Designing a nanobody against ribosomal protein S24e

The site on 30S ribosomal protein S24e poses a mixed chemical problem. A strand runs beside a helix, and both carry greasy side chains among charged ones. A binder has to cover the greasy parts without leaving charges or backbone groups stranded away from water. Every structure and effect on binding described here comes from a prediction model, not from a laboratory experiment.

The target sequence is: MWGEKMEIIIQEEKYNPFLKRKELKILAKHENEPTPSKEMIKNFLREKFGVDDSQIEIDFILSRVGLPESFIKAKIYDEKREVKKVEAQPTQSGEGAKQ

The starting nanobody is: QVQLVESGGGLAQAGGSLRLSCAASGRTDSRYSAAWFRQPPGKEREFVAAGLATNGGTYYADSVKGRFTISRDNAKNTVYLQMNSLKPEDTAVYYCAALYLDPGYYNRWDFYWGQGTQVTVSS

Computed backbone of the complex, before any changes:
């Protein structure tokens, strides 16, 4: 019962020197678990790469139909990006915002 | 293989404090990231706090910054969440989580959950 497990696998890690960022393809295997949230993926990225949220961009988290697997595309920037607090900023696509 | 057991939950008054504990067993490797998530009634599980293994860095959700503190006792293989200035909005089931590097691989990690402990904050 306890100790339920989600496996996180980096399938591809490439560095883009023109944009000064790592580009990651990640597979999450989450048997009997819902699609991993952005915060779970951010927690993983902080630990693996030693970066803060201003360096992380999660492009999408996509569940695979019929499988307990999700594909994640993310970016890790070399430089900390300043993120202004935008109280009224519109949400992006609604389907992609769910965690 | 890995088991996480939360304790310390219960009933508190608004403005009060509670201290949650998360004991890990099944691995003695201290190279893991610890985190706390919570699930408020009728809502999805949300991030609360994390403590990194690599440099001891800590991260908090905006809603708990300055009120909650994550800490760790490596000798006891136990992670703590000190919750001060509790609000009714903090009512939730709190889950401990651990992120371990798979010992046979450099590109695989295992994310484990505990069973959860209920925290209820009344006005």
């Amino acid at each position: 019962m306890w100790g339920e497990k989600m496996e996180i696998i980096i399938q591809e890690e490439k560095y883009n020197p023109f944009l000064k960022r790592k580009e990651l393809k990640i597979l999450a295997k989450h048997e009997n678990e819902p699609t991993p949230s952005k915060e779970m993926i951010k927690n993983f990225l902080r630990e693996k790469f030693g970066v803060d949220d201003s360096q992380i961009e999660i492009d999408f988290i996509l569940s695979r139909v019929g499988l307990p697997e999700s594909f994640i595309k993310a970016k890790i920037y070399d430089e900390k990006r300043e993120v202004k607090k935008v109280e009224a900023q519109p949400t992006q696509s609604g389907e992609g915002a769910k965690q | 293989q890995v088991q996480l057991v939360e304790s310390g939950g219960g009933l508190a008054q608004a403005g009060g404090s509670l201290r949650l504990s998360c004991a890990a067993s099944g691995r003695t490797d201290s190279r893991y990231s610890a985190a706390w998530f919570r699930q408020p009634p009728g809502k999805e599980r949300e991030f609360v706090a994390a403590g990194l293994a690599t440099n001891g860095g800590t991260y908090y959700a905006d809603s708990v910054k300055g009120r909650f503190t994550i800490s760790r006792d490596n000798a006891k293989n136990t992670v703590y969440l000190q919750m001060n200035s509790l609000k009714p909005e903090d009512t939730a089931v709190y889950y401990c989580a651990a992120l371990y590097l798979d010992p046979g691989y450099y590109n695989r990690w295992d994310f484990y959950w505990g069973q959860g402990t209920q925290v209820t904050v009344s006005s």

Residues are numbered sequentially along each chain, not by an antibody scheme. The nanobody's CDR3 loop pairs with the target's strand from Glu4 to Ile10, while CDR1 and CDR2 meet the helix around the target's Glu47. All swaps are in the nanobody, and each variant is compared with the incumbent, the best design so far.

What happens with serine 33 to tyrosine in CDR1 and leucine 99 to valine in CDR3? Both original residues rest on the target's Glu47, and the leucine also touches Phe44. The model finds this variant far less likely to bind and cannot place it reliably. The tyrosine may crowd the helix, or the valine may fall short of it.

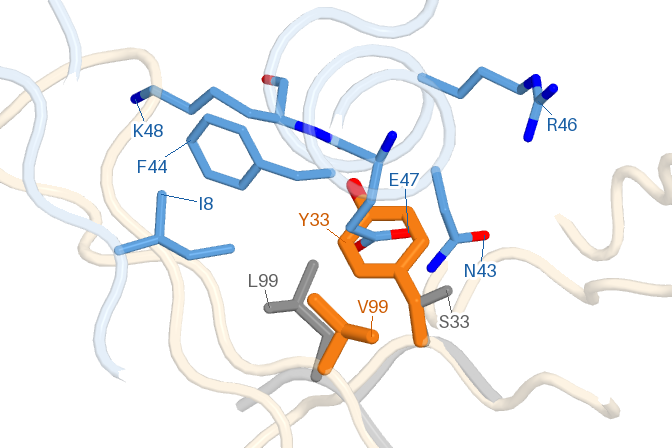
Serine 33 to tyrosine and leucine 99 to valine, overlaid on the earlier pose near the target's Phe44 and Glu47, with old side chains gray, new ones orange and target residues blue. These views use one predicted model apiece and draw its polar contacts as dashes; some don't hold up in repeat predictions, and the text doesn't count them.

How does CDR2 take leucine 52 to lysine, alanine 53 to histidine and tyrosine 59 to glutamate? The leucine lies against the target's Arg46 and Glu47, the alanine's backbone hydrogen-bonds to Glu47, and the tyrosine meets Arg46, Val51 and Asp52. Binding becomes less likely, by the model, and no dependable pose emerges. One possible cause is the new charges, which could land near like charges on the target.

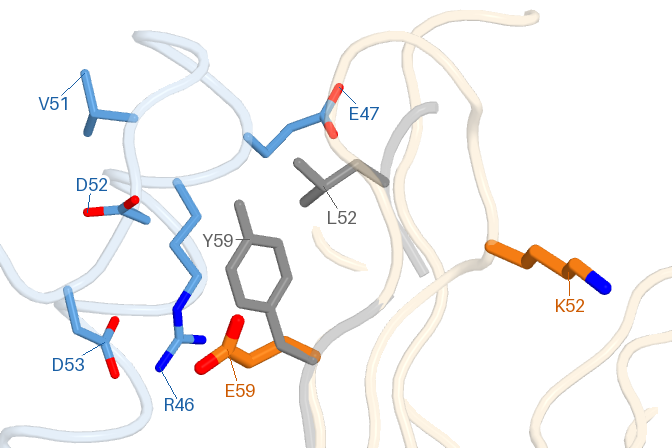
Tyrosine 59 to glutamate and leucine 52 to lysine, overlaid on the earlier pose near the target's Arg46, Glu47 and Asp52.

What about leucine 52 to isoleucine with phenylalanine 111 to aspartate? The leucine sits by the target's Arg46 and Glu47, while the CDR3 phenylalanine covers Met6 and Ile8. The model rates the pair less likely to bind, and the pose is uncertain. A carboxylate on that greasy patch would be costly to strip of water, making aspartate the likelier cause.

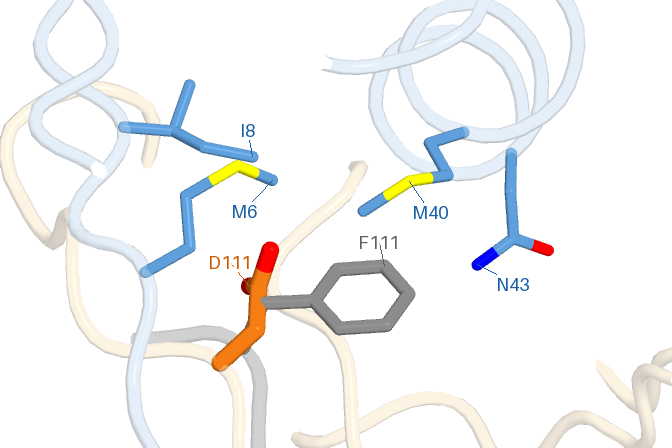
Phenylalanine 111 to aspartate, overlaid on the earlier pose beside the target's Met6 and Ile8.

What comes of threonine 54 to arginine and phenylalanine 111 to tyrosine? The CDR2 threonine only grazes the target's Glu47, and the phenylalanine lies on Met6 and Ile8. This variant is more likely to bind, by the model, and becomes the incumbent. Arg54 hydrogen-bonds with the target's Glu47 and reaches Gly50. Tyr111 keeps the greasy contacts and adds hydrogen bonds to the target's Asn43 and the backbone of Met40. Either swap could help, since each finds new polar partners.

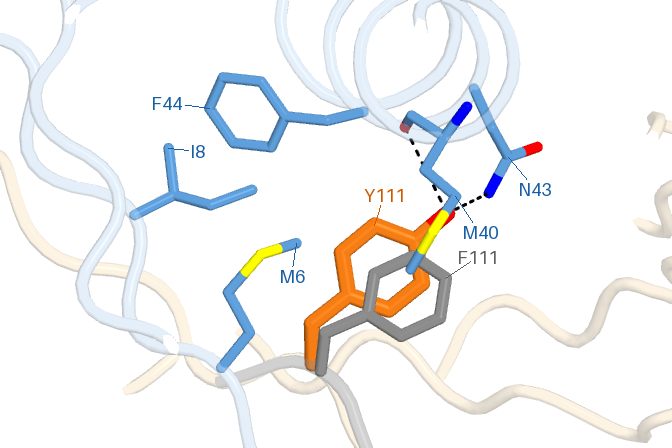
Phenylalanine 111 to tyrosine among the target's Met6, Ile8, Met40 and Asn43.

How do leucine 99 to glutamate and tyrosine 112 to lysine fare? In CDR3, the leucine contacts the target's Phe44 and Glu47, and the tyrosine leans on Lys5. The predicted chance of binding falls steeply, with no trustworthy pose. Repulsion is a plausible reason, as each swap puts a charge beside a like one.

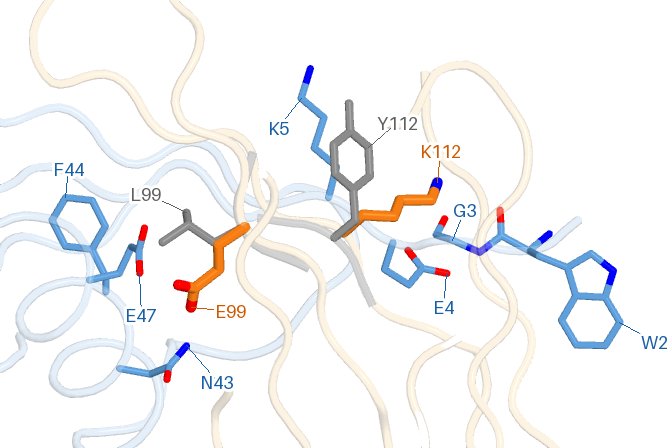
Leucine 99 to glutamate and tyrosine 112 to lysine, overlaid on the earlier pose near the target's Glu47 and Lys5.

What follows from tyrosine 106 to proline, arginine 108 to lysine and aspartate 110 to tyrosine, all in CDR3? The tyrosine brushes the target's Lys48, the arginine rests on Ile9, and the aspartate forms a salt bridge with Lys5 while sitting close to Glu7. The model judges the result more likely to bind, so all three carry forward. Pro106 and Lys108 touch the target only lightly, but Tyr110 lies across its Lys5 and Glu7. A neutral ring may suit this pair of opposite charges better than an acid that attracts one and repels the other, though that swap is not isolated.

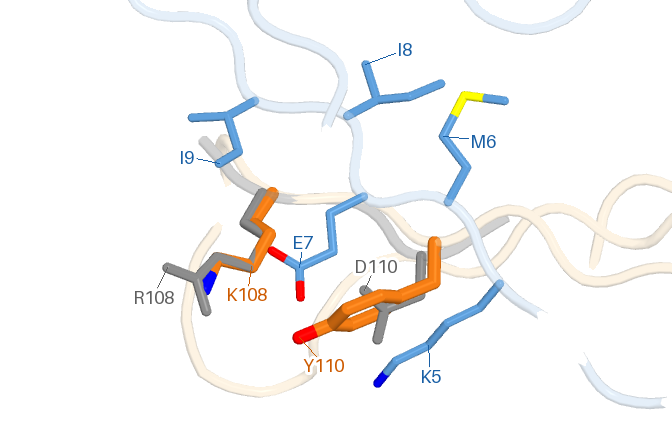
Aspartate 110 to tyrosine and arginine 108 to lysine along the target's Lys5, Glu7 and Ile9.

What is the effect of arginine 54 to lysine, tyrosine 111 to phenylalanine and tyrosine 112 to arginine? The arginine now hydrogen-bonds to the target's backbone at Glu47 and Lys48, Tyr111 bonds to Met40 and Asn43, and Tyr112 touches Lys5. By the model, binding is much less likely. Lys54 scarcely reaches the helix, Phe111 has no hydroxyl to bond with, and Arg112 brings positive charge to the target's Lys5. Any of these could contribute.

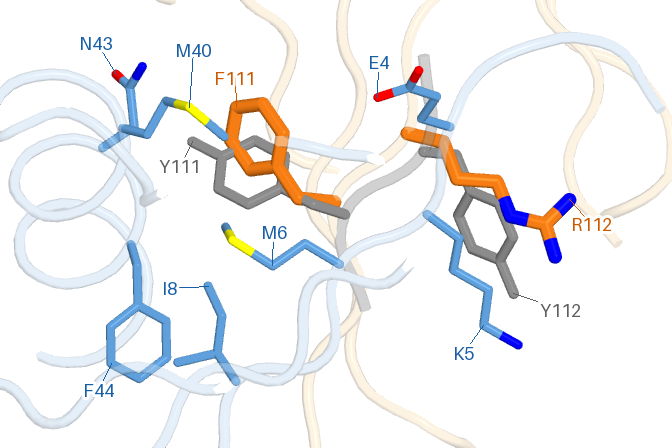
Tyrosine 111 to phenylalanine and tyrosine 112 to arginine near the target's Lys5, Met40 and Asn43.

Where do arginine 31 to asparagine, serine 33 to alanine and tyrosine 111 to methionine lead? The CDR1 arginine has no steady contact, the serine touches the target's Glu47, and the tyrosine spans Ile8, Met40 and Asn43. The model makes this variant far less likely to bind. Ala33 keeps its contact and Asn31 makes none, but Met111 touches only the target's Met6. Losing the tyrosine's link between strand and helix seems the best explanation.

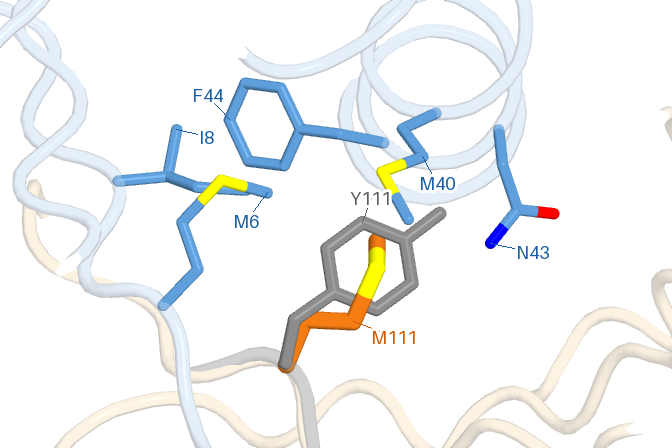
Tyrosine 111 to methionine near the target's Met6, Ile8, Met40 and Asn43.

What happens with leucine 52 to tryptophan, tyrosine 59 to phenylalanine and leucine 99 to lysine? The first two residues lie against the target's Arg46, and Leu99 against Phe44 and Glu47. Binding is again far less likely in the model. Lys99 gains a salt bridge with the target's Glu47, but Trp52 and Phe59 lose touch, and the backbone hydrogen bonds from nanobody positions 53 and 54 to Glu47 disappear. The new ion pair apparently cannot make up for a loosened CDR2.

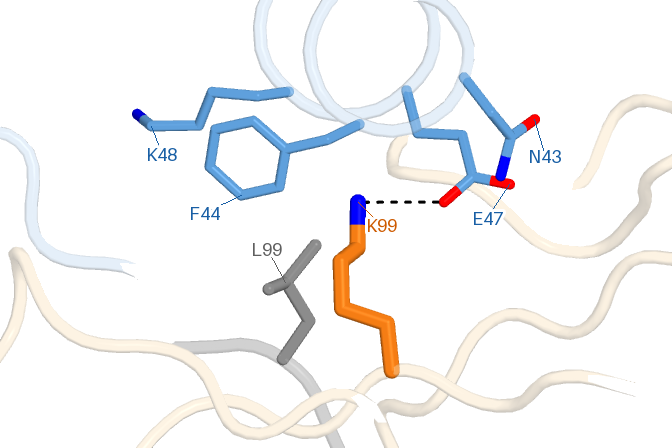
Leucine 99 to lysine beside the target's Phe44 and Glu47.

How does CDR3 respond to tyrosine 100 to valine and tryptophan 109 to tyrosine? The tyrosine has no lasting contact, while the tryptophan pairs with the backbone of the target's Ile8 and touches Phe44, Glu47 and Lys48. The model considers this variant more likely to bind, and it takes over as incumbent. Tyr109 keeps all those contacts except Glu47, and Val100 stays clear of the target. The contacts do not explain the gain.

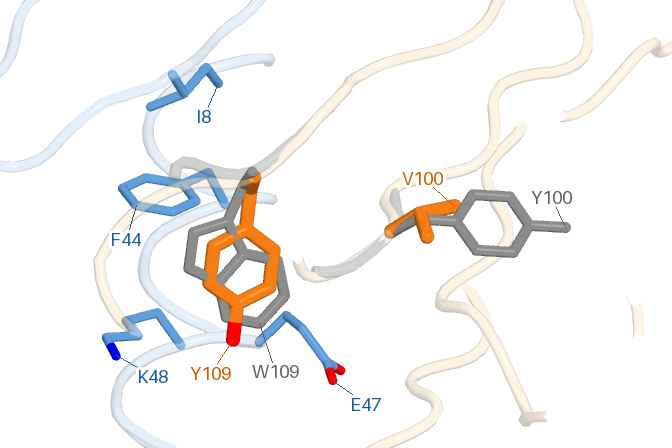
Tryptophan 109 to tyrosine, with tyrosine 100 to valine, near the target's Ile8, Phe44 and Lys48.

What about tyrosine 59 to isoleucine, asparagine 107 to serine and tyrosine 110 to asparagine? These residues rest on the target's Arg46, Ile10, and Lys5 with Glu7, respectively. The variant comes out less likely to bind, by the model. Ile59 still meets Arg46, but Ser107 keeps only its backbone bond to Ile10, and Asn110 hardly touches the strand. The smaller side chains probably leave too much of it uncovered.

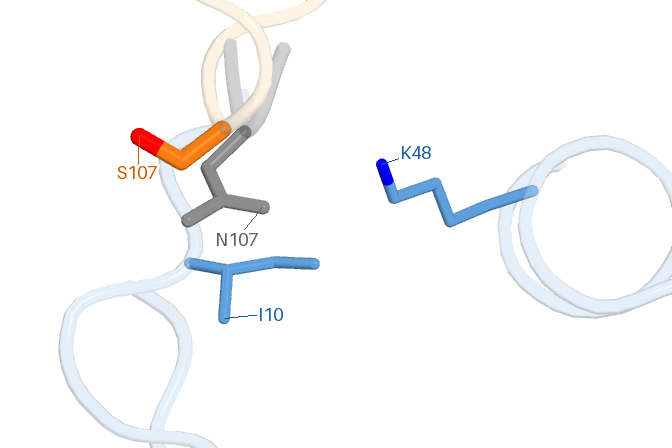
Asparagine 107 to serine beside the target's Ile10 and Lys48.

Do serine 30 to glycine and leucine 52 to serine make a difference? The CDR1 serine has no steady partner, and the leucine touches the target's Arg46. The modelled likelihood of binding is about the same, so the incumbent stays. Ser52 hydrogen-bonds to the target's Glu47, while a salt bridge that the incumbent's Lys108 makes with Glu7 is lost. The gains and losses may cancel.

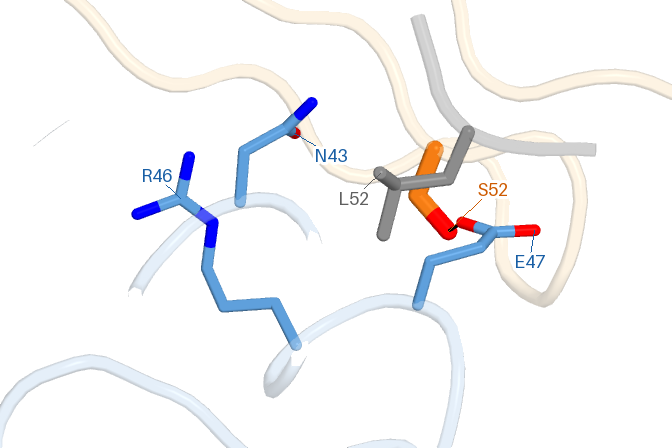
Leucine 52 to serine near the target's Arg46 and Glu47.

And if leucine 52 to serine comes with serine 33 to alanine? The leucine again starts on the target's Arg46, and the serine on Glu47. The model sees essentially no change, and neither swap is kept. Ser52 makes the same trade as before, and Ala33 still touches the target's Glu47, suggesting that the hydroxyl at 33 is dispensable.

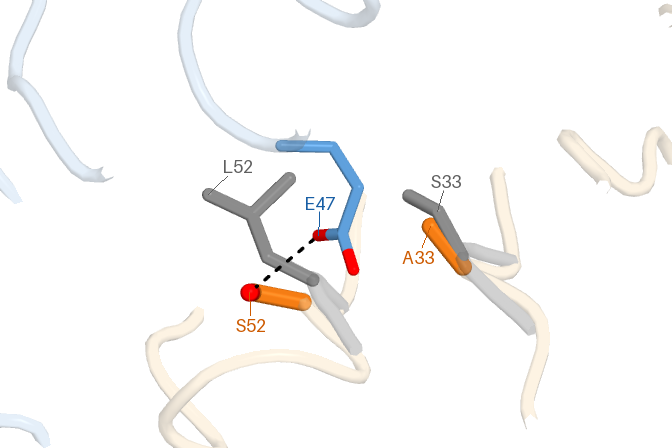
Leucine 52 to serine and serine 33 to alanine beside the target's Glu47, with the old binder overlaid on the new pose.

What do alanine 34 to proline in CDR1 and glycine 57 to serine in CDR2 do? Neither original residue holds a contact with the target. The variant is about as likely to bind as the incumbent, by the model, and is set aside. Both new residues also stay off the target, which probably explains the result, although the nanobody's Ser33 gains a hydrogen bond to Glu47.

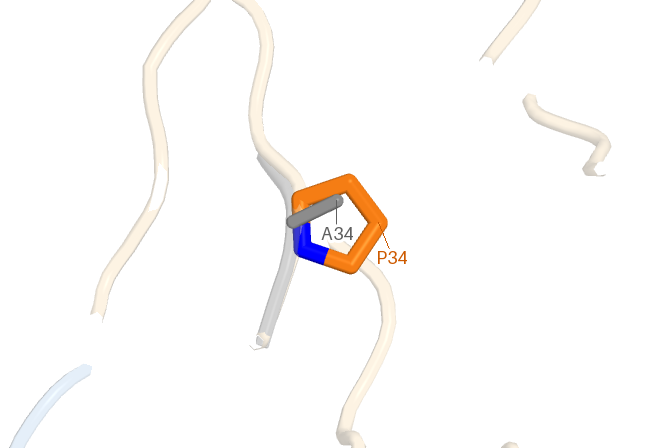
Alanine 34 to proline, with no target residue close enough to be drawn.

How do alanine 53 to tyrosine, lysine 108 to tyrosine and tyrosine 112 to glutamate work together? The alanine's backbone bonds to the target's Glu47, the lysine pairs with Glu7 and touches Ile9, and the tyrosine lies on Lys5. The model finds binding far less likely. Yet Tyr53 keeps the backbone bond, Tyr108 hydrogen-bonds to the target's Glu7, and Glu112 forms a salt bridge with Lys5. These reasonable-looking contacts leave the size of the loss unexplained.

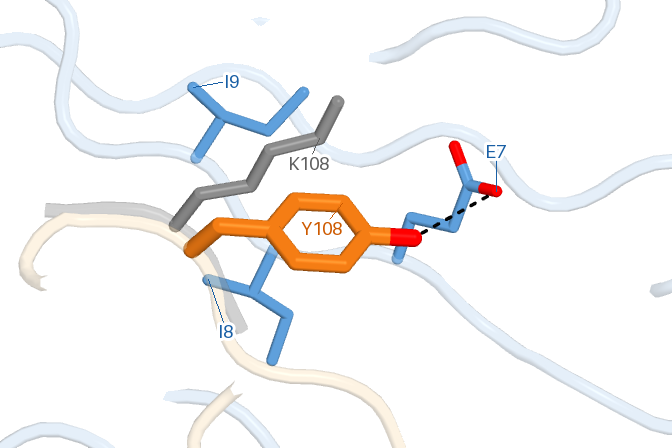
Lysine 108 to tyrosine beside the target's Glu7 and Ile9.

What results from leucine 52 to serine, asparagine 107 to histidine and tyrosine 111 to alanine? The leucine touches the target's Arg46, the asparagine Ile10, and the tyrosine Ile8, Met40 and Asn43. The predicted likelihood of binding drops sharply. His107 and Ala111 retain only their backbone bonds to the strand. Since Ser52 is tolerated in other variants, those two swaps are the suspects, especially the alanine, which presumably leaves a gap between strand and helix.

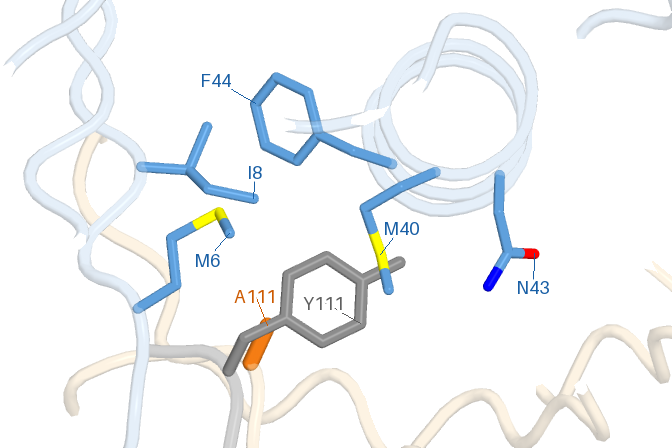
Tyrosine 111 to alanine near the target's Ile8, Met40 and Asn43.

What of arginine 54 to lysine with leucine 99 to asparagine? The arginine hydrogen-bonds to the end of the target's helix and lies along Phe49 and Gly50, while the leucine covers Phe44 and Glu47. This pair is much less likely to bind, by the model. Lys54 makes only glancing contact, and Asn99 hydrogen-bonds to the target's Glu47 but leaves Phe44. Lysine probably cannot reproduce arginine's spread of hydrogen bonds, and asparagine is a poor partner for a greasy ring.

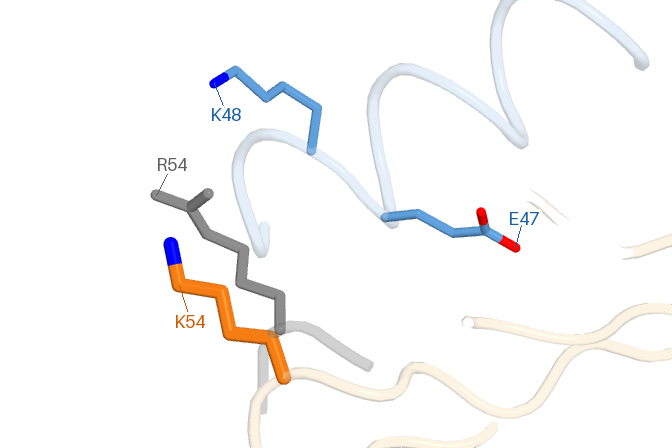
Arginine 54 to lysine near the target's Glu47 and Lys48, with the old binder overlaid on the new pose.

The best design overall carries Arg54, Val100, Pro106, Lys108, Tyr109, Tyr110 and Tyr111. The model gives it a confident interface and finds it far more likely to bind than the starting nanobody.

Its sequence is: QVQLVESGGGLAQAGGSLRLSCAASGRTDSRYSAAWFRQPPGKEREFVAAGLARNGGTYYADSVKGRFTISRDNAKNTVYLQMNSLKPEDTAVYYCAALVLDPGYPNKYYYYWGQGTQVTVSS

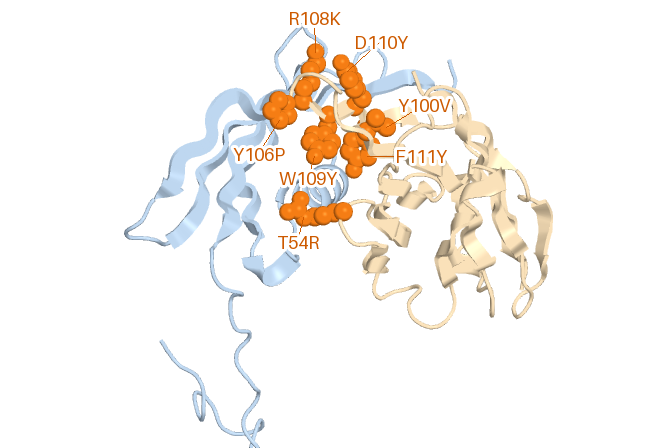
The final complex, with the target pale blue, the binder pale orange and side chains that differ from the start as orange spheres.

The predictions favor a binder that pairs with the target's strand and grips the helix beside it. Nanobody positions 107, 109, 111 and 113 make backbone hydrogen bonds to the target's Ile10, Ile8, Met6 and Glu4. Tyrosine suits 111, where a ring covers greasy residues and a hydroxyl reaches the helix. It also suits 109, against the target's Phe44 and Lys48, and 110 and 112, over the strand's charged side chains. Lysine at 108 can pair with the target's Glu7.

On the helix, the model favors arginine at nanobody position 54 for the target's exposed backbone, leucine at 99 against Phe44, and a small residue at 33, while 52 accepts leucine or serine. These preferences are inferred from swaps made in groups. The predictions argue against shrinking Tyr111 or removing its hydroxyl, replacing Leu99 or Arg54, putting a charge at 112, and giving up a well-fitted contact just to gain a salt bridge.